Researcher: An arginine stands out at this site on ribonuclease HII from Alicyclobacillus, a charged side chain beside a hydrophobic patch. The target sequence is: MREGKVDASLALCSRNRFDRAMAGASLYAGVDEVGRGCLAGPVVAAAVIPPTDVHRWELVDDSKRLTERKREELAKLIRETAIAVGIGVAEVGEIDQLNILRATQLAMGRAVSNLAHHVEILLVDGIYGANSPVPSLPVVRGDHRSLAIGAASIVAKVFRDTYMKQLDAVYPQYGFAANVGYGTKQHRAALEAYGPTEHHRMSFAPVREAQTMQMRLVLHG

The starting minibinder, of 64 residues, is: DIFKDLSDDDIEQMLSSARYMIKNSDSKKLRSIAISTLQKLLKSGGDMTEKNRKEAEKLLKKIQ

Computed backbone of the complex, before any changes:
């Protein structure tokens, strides 16, 4: 187990240093998405403009080891202390109409637009930019290098996880509260048994295969 | 000087971002950031590997 506060402070300083080196004097936001690989539900992106003083953000580095409740608390703290936070969503229909890459870029652009705050440059997780008039700097593994991208990752994840829990209440057969739309064994089994819902990404092969199997069962008994 | 404390891995990412900015240099903002970043790396990057230093010099010459 890490010695929490000392290690977190060093990581915070390192990640904040990275952001400032990348952005220079420009006002910047970190951008990340979640849900790109899921069989169901939207892609969600967040954009976060960090505050001048980031001392309360030390747990961003350790977010994946936090309990769900603690991660929700951290997301709330980020929203309360950031200069601005924007969330953008690309729905299942948009994912199917465009493709997952373009839908992800659309969600990111919406997140930036929803900042409702001046920003000069975006630090964007991955190898592509956001679909936004604000210039993008892609950062490979940005959620591990950048404080602002890490904060955006947490906000996006908590928002999307909440969304998928609400879907679970409507469609309890698919395990969305636990799998959050990813293609776990349980989720795939439910797809075979019940077929896809309107929230499943029909453009994704496992979803199409499940629909084909359901049609074969109906037609042949 | 925050540039002197960057890891080799961070410097490689910054060079990758600079290459991206040069390829997509329609933005004066990105071009300015790329130039400033490369100049600061070359000035402050005493710990920078020779490979990374040569890449930074090449990129700076290409964008200017």
């Amino acid at each position: 187990m890490r010695e929490g506060k000392v290690d977190a402070s060093l990581a915070l300083c390192s990640r904040n240093r990275f952001d400032r080196a990348m952005a220079g004097a420009s006002l910047y936001a970190g951008v990340d998405e979640v849900g790109r690989g899921c069989l169901a539900g939207p892609v969600v992106a967040a954009a976060v403009i960090p505050p001048t003083d980031v001392h309360r953000w030390e747990l961003v580095d350790d977010s994946k080891r936090l309990t769900e409740r603690k991660r929700e608390e951290l997301a709330k703290l980020i929203r309360e202390t950031a200069i601005a936070v924007g969330i953008g969503v690309a729905e299942v229909g948009e994912i199917d109409q465009l493709n997952i890459l373009r839908a992800t870029q659309l969600a990111m652009g919406r997140a930036v637009s929803n900042l409702a705050h001046h920003v000069e440059i975006l630090l964007v997780d991955g190898i592509y930019g956001a679909n936004s008039p604000v210039p993008s700097l892609p950062v490979v593994r940005g959620d591990h290098r950048s404080l602002a991208i890490g904060a955006a990752s947490i906000v996006a994840k908590v928002f999307r996880d909440t969304y998928m829990k609400q879907l679970d209440a409507v469609y309890p057969q698919y395990g969305f509260a636990a799998n959050v739309g990813y293609g776990t064994k349980q989720h795939r089994a439910a797809l075979e048994a019940y077929g896809p819902t309107e929230h499943h990404r029909m453009s994704f092969a496992p979803v199409r295969e499940a629909q084909t199997m359901q049609m074969r069962l109906v037609l042949h008994g | 000087d925050i540039f002197k404390d960057l890891s080799d891995d961070d410097i490689e990412q910054m060079l990758s971002s600079a290459r991206y900015m040069i390829k997509n240099s329609d933005s004066k903002k990105l071009r300015s950031i790329a130039i400033s970043t490369l100049q600061k790396l070359l000035k402050s990057g005493g710990d920078m590997t020779e490979k990374n230093r040569k890449e930074a010099e090449k990129l700076l010459k290409k964008i200017q």

Modeller: That is target R145, near F18 and V139. All structures and binding outcomes here are computed, not measured. Each mutant is compared with the parent sequence, the best so far, which changes only when a mutant improves on it.

Researcher: Binder D9 forms a salt bridge with target R145, and binder L30 rests on target P135. How does D9L+L30Q compare with the parent sequence?

Modeller: It is predicted to bind worse, with no reliable pose. Losing either the charge pair or the hydrophobic contact could be responsible.

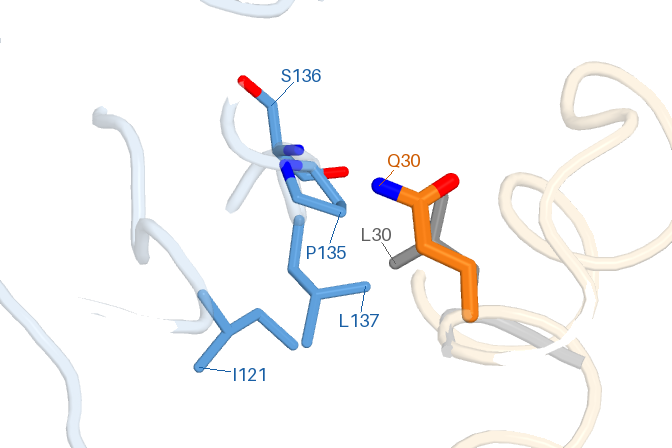
L30Q, overlaid on the earlier pose near target I121, P135 and L137, with the old side chain gray, the new one orange and target residues blue. Throughout, dashed lines are the polar contacts of just the one model drawn; only those that persist from model to model count as bonds in the text.

Researcher: Binder I33, in helix 2, only grazes target M22, S26 and I121. Does I33R make the binder less sticky?

Modeller: No, it is predicted to be far stickier, and I33R is kept. Arginine lies against target A23 and hydrogen-bonds to its backbone. Its long side chain probably reaches a carbonyl, to which isoleucine's cannot donate a hydrogen bond.

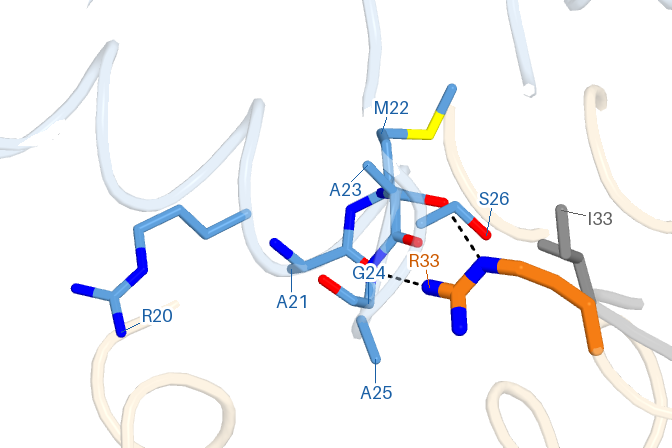
I33R beside target A21, M22, A23 and S26.

Researcher: Binder I2, in the opening loop, touches target R17, R20 and A21. Say whether I2P raises binding.

Modeller: It doesn't; predicted binding falls sharply, and the pose becomes uncertain. Proline may cover less of the target helix or constrain the loop awkwardly.

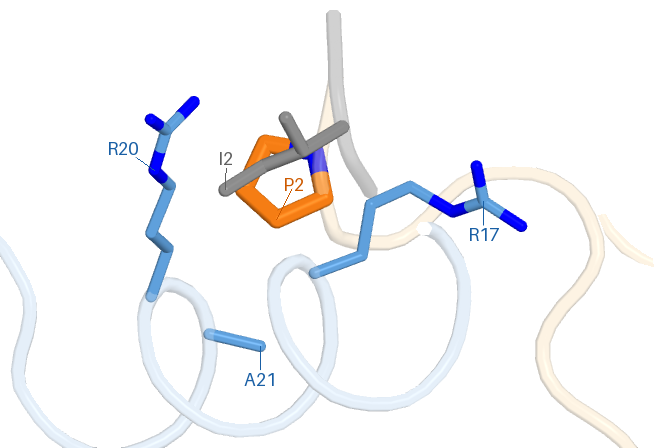
I2P beside target R17, R20 and A21.

Researcher: In the same loop, L6 sits against target R17 and A21. Might L6Y bind more poorly?

Modeller: Yes, much poorer binding is expected. No dependable pose emerges, perhaps because the ring is too bulky there.

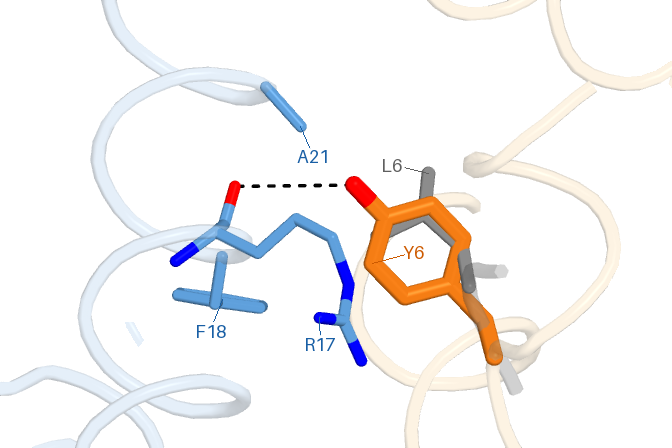
L6Y near target R17, F18 and A21.

Researcher: Suppose L6K+L30F replaces both that leucine and the one on target P135. What happens to binding?

Modeller: Predicted binding decreases greatly, without a trustworthy pose. Target R17 might repel the lysine, but the mutations' effects cannot be separated.

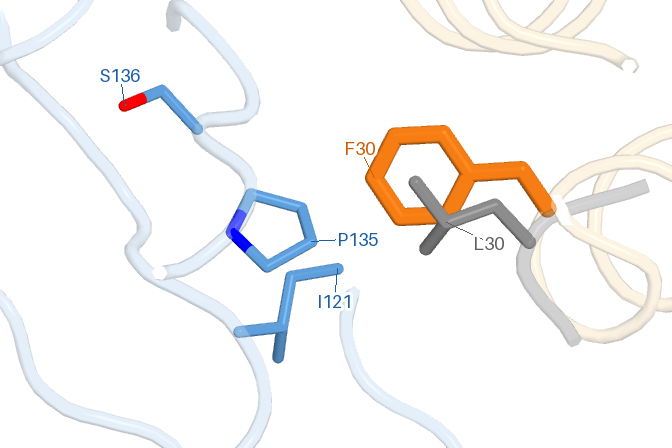
L30F near target I121, P135 and S136.

Researcher: Binder Q13, in helix 1, touches target F18, V139 and R145 and hydrogen-bonds to the backbone of P138 and V140. How does Q13A compare?

Modeller: It is predicted to bind far better and joins the parent sequence. Alanine touches only target R145, and binder S17 leaves target M22. However, binder M14 gains target F18, and binder T37 bonds to target A21's backbone. A smaller residue may let the helices settle more favorably.

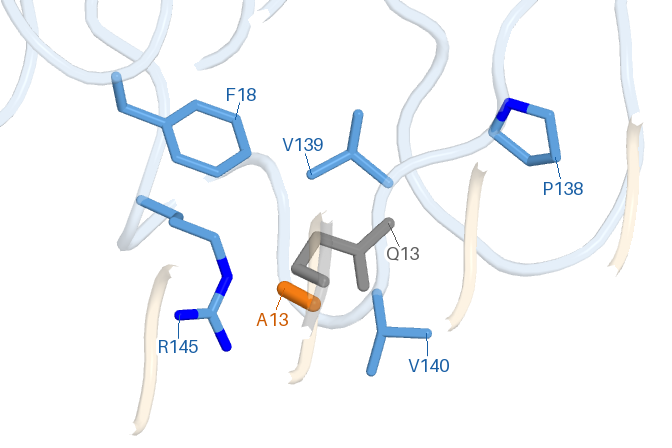
Q13A among target F18, V139, V140 and R145.

Researcher: With that alanine against target R145, is the A13M mutant less sticky?

Modeller: Yes, far less in the prediction, with no clear placement. This fits a shortage of room for long side chains.

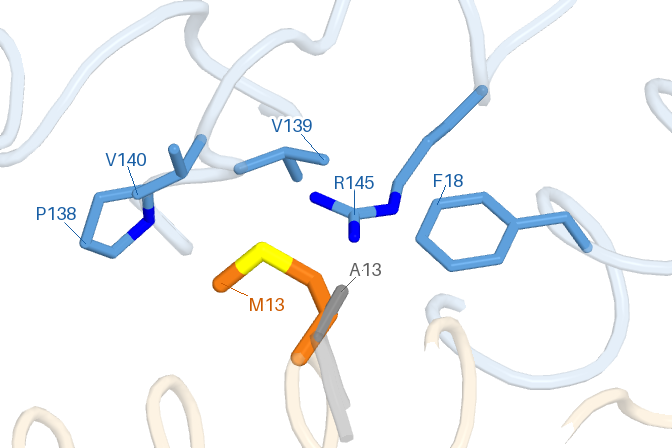
A13M among target F18, V139 and R145.

Researcher: Binder Y20, in helix 1, lies on target P138, while binder K62, in helix 3, has no lasting target contact. Does Y20W+K62I raise binding?

Modeller: It does in the prediction, and both mutations carry forward. Tryptophan stays on P138 and hydrogen-bonds to target I127's backbone, presumably through its ring NH. Binder K29 gains a hydrogen bond to target S26. Binder I62 remains off the interface, so tryptophan is the likelier contributor, though no mutant isolates it.

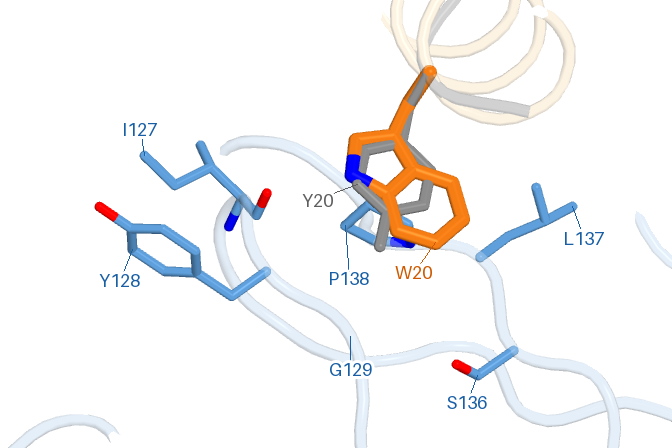
Y20W beside target I127, Y128 and P138.

Researcher: Binder L6 still contacts target R17 and A21. Might L6S bind more poorly?

Modeller: Yes, poorer binding is expected. Serine makes no stable contact, and binder M21 and L30 leave target L137, although binder S17 reaches it and binder A13 meets target F18. Serine is probably too small and polar to replace leucine.

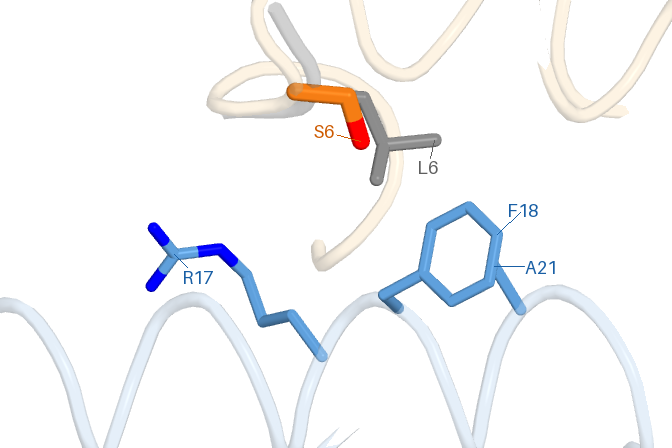
L6S near target R17, F18 and A21.

Researcher: Binder K29, in helix 2, pairs with target E120, touches I121 and bonds to S26. What happens with K29E?

Modeller: Computed binding decreases. Those contacts vanish, binder S27 leaves target P135, and binder R33 loses its bonds to target A21 and M22. Repulsion from E120 is the likely cause.

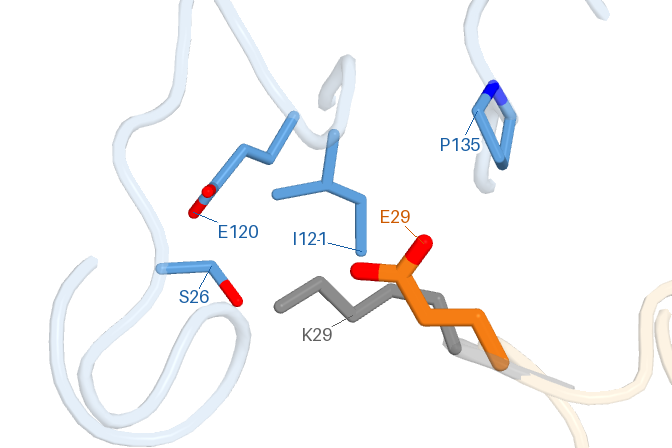
K29E near target S26, E120 and I121.

Researcher: Binder D26 sits in a loop without a persistent target contact. How does D26T compare?

Modeller: It is predicted to bind comparably and is not kept. Threonine finds no steady partner either, which probably explains the indifference.

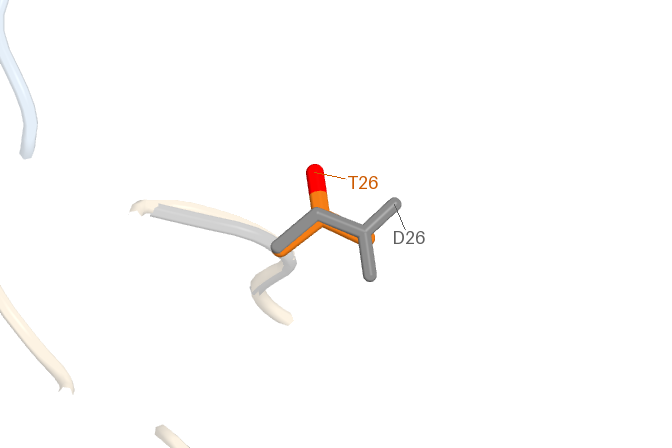
D26T, with no target residue close enough to draw.

Researcher: Binder A13 touches target R145. Does the reversal, A13Q, make the binder less sticky?

Modeller: Yes, it is modelled as less sticky. Glutamine again touches target F18, V139 and R145, without its earlier backbone bonds. Its extra contact apparently fails to repay its bulk.

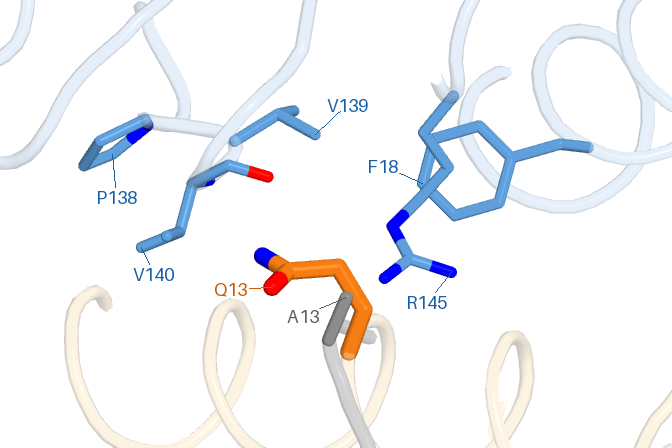
A13Q among target F18, V139 and R145.

Researcher: Binder D5, in the opening loop, leans on target R17. Say whether D5Y raises binding.

Modeller: It doesn't; predicted binding is about flat, so D5 stays. Tyrosine also leans on R17, suggesting that this contact needs no negative charge.

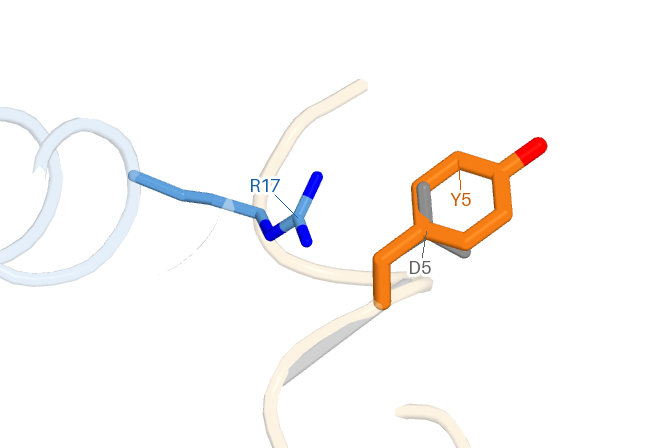
D5Y beside target R17.

Researcher: Binder S17, in helix 1, hydrogen-bonds to target P138's backbone. Might S17Y bind more poorly?

Modeller: Yes, far poorer binding is expected. Tyrosine trades that bond for contact with target M22 and L137. Binder A13 gains target F18, but binder M21, S27 and K29 lose their links to target L137, P135 and S26, respectively. The ring may wedge the surfaces apart.

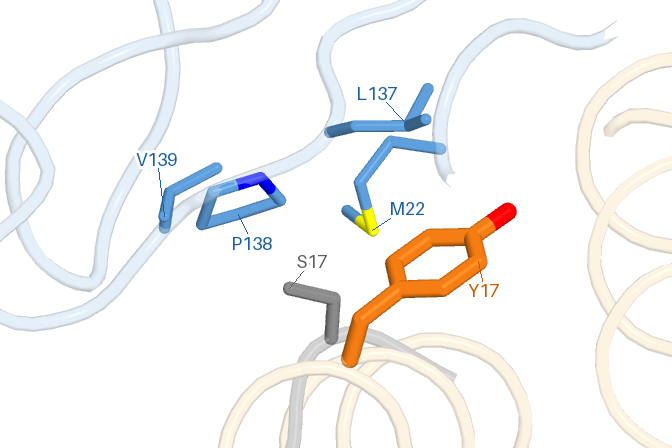
S17Y near target M22, L137 and P138.

Researcher: Binder D5 touches target R17, and binder L30 now nestles against target I121, P135 and L137. What happens with D5E+L30K?

Modeller: Predicted binding decreases steeply. Glutamate forms a salt bridge with R17, and binder R33 bonds to target S26, but the new lysine retains only P135. Binder S27 leaves P135, and binder K29 loses its bond to S26 and its packing against target E120. A charge on the hydrophobic patch is the likelier problem, though L30K never appears alone.

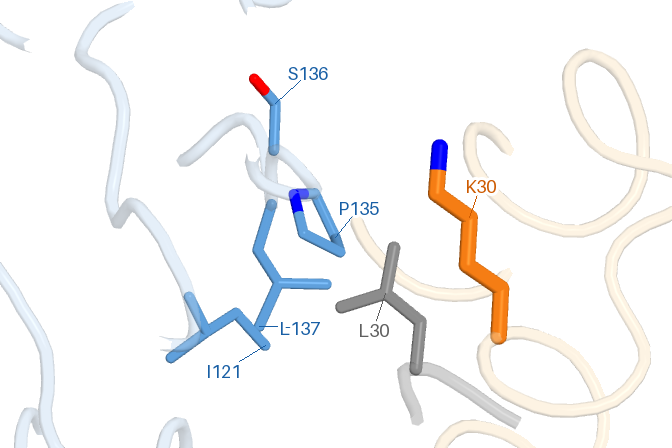
L30K near target I121, P135 and L137.

Researcher: Binder D10, in helix 1, touches target F18 and pairs with R145. Binder R33 bonds to the backbone of target A21, M22 and A23 and rests against A23 and I121. How does D10F+R33K compare?

Modeller: It is predicted to bind far worse, with no convincing pose. Phenylalanine cannot form the salt bridge, and lysine lacks arginine's broad array of hydrogen-bond donors. Either could matter.

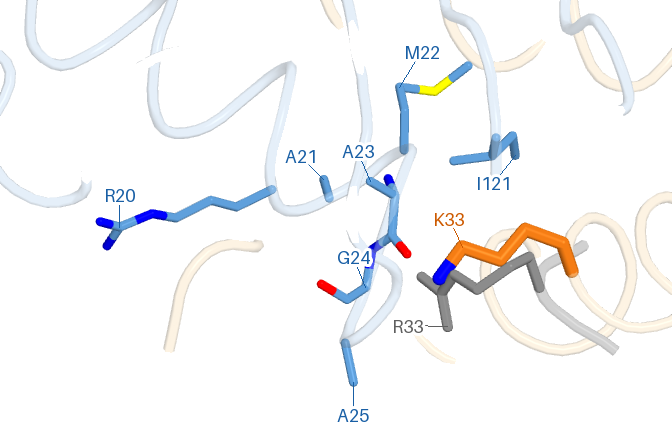
R33K beside target A21, M22, A23 and I121.

Researcher: Given that aspartate's contacts with target F18 and R145, is D10A alone less sticky?

Modeller: Yes, it is predicted to be much less sticky. Alanine keeps F18 but loses the salt bridge. Binder L6 leaves target A21, and binder M21 and L30 leave target L137, while binder A13 and S17 gain F18 and L137, respectively. The charge pair probably helps position the whole binder.

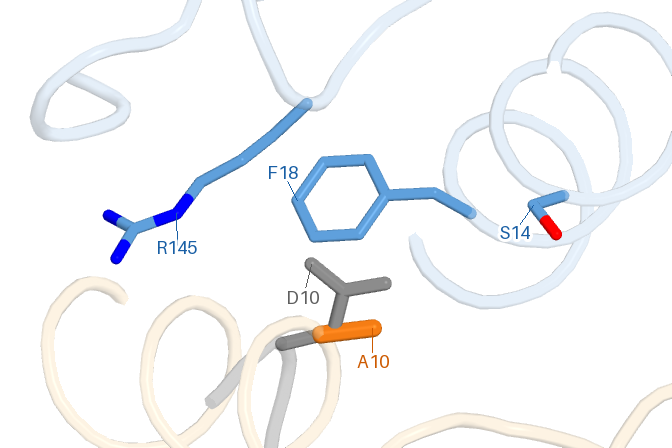
D10A near target S14, F18 and R145.

Researcher: Which design is best overall?

Modeller: I33R+Q13A+Y20W+K62I has a confidently modelled interface and is predicted to bind far better than the start. Its sequence is: DIFKDLSDDDIEAMLSSARWMIKNSDSKKLRSRAISTLQKLLKSGGDMTEKNRKEAEKLLKIIQ

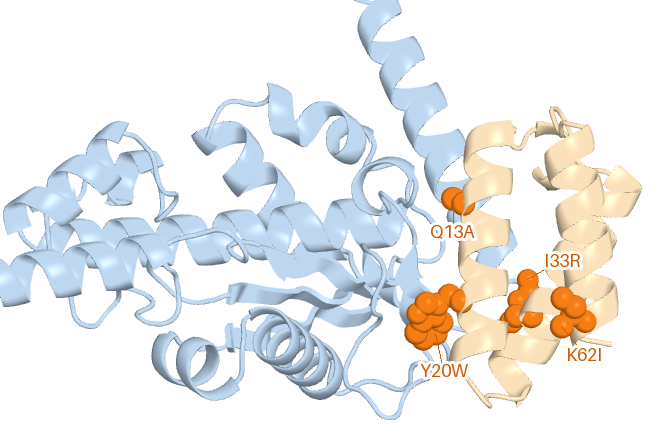
The final complex, with the target pale blue, the binder pale orange and side chains that differ from the start as orange spheres.

Researcher: What does this target want from a binder?

Modeller: The predictions favor complementary charges, with binder D10 facing target R145 and binder K29 facing target E120. They also favor hydrogen bonds to the target's backbone: arginine at binder position 33 for A21 through A23, serine at 17 for P138, and probably tryptophan at 20 for I127. Aliphatic side chains suit binder positions 2 and 6, against target R17 and A21, and probably 30, against I121, P135 and L137. Binder position 13 does best with alanine, while 5 and 26 show some tolerance.

In the binder, the predictions argue against bulk at 13 or 17, proline at 2, tyrosine or serine at 6, removing the acid at 10 and reversing the charge at 29.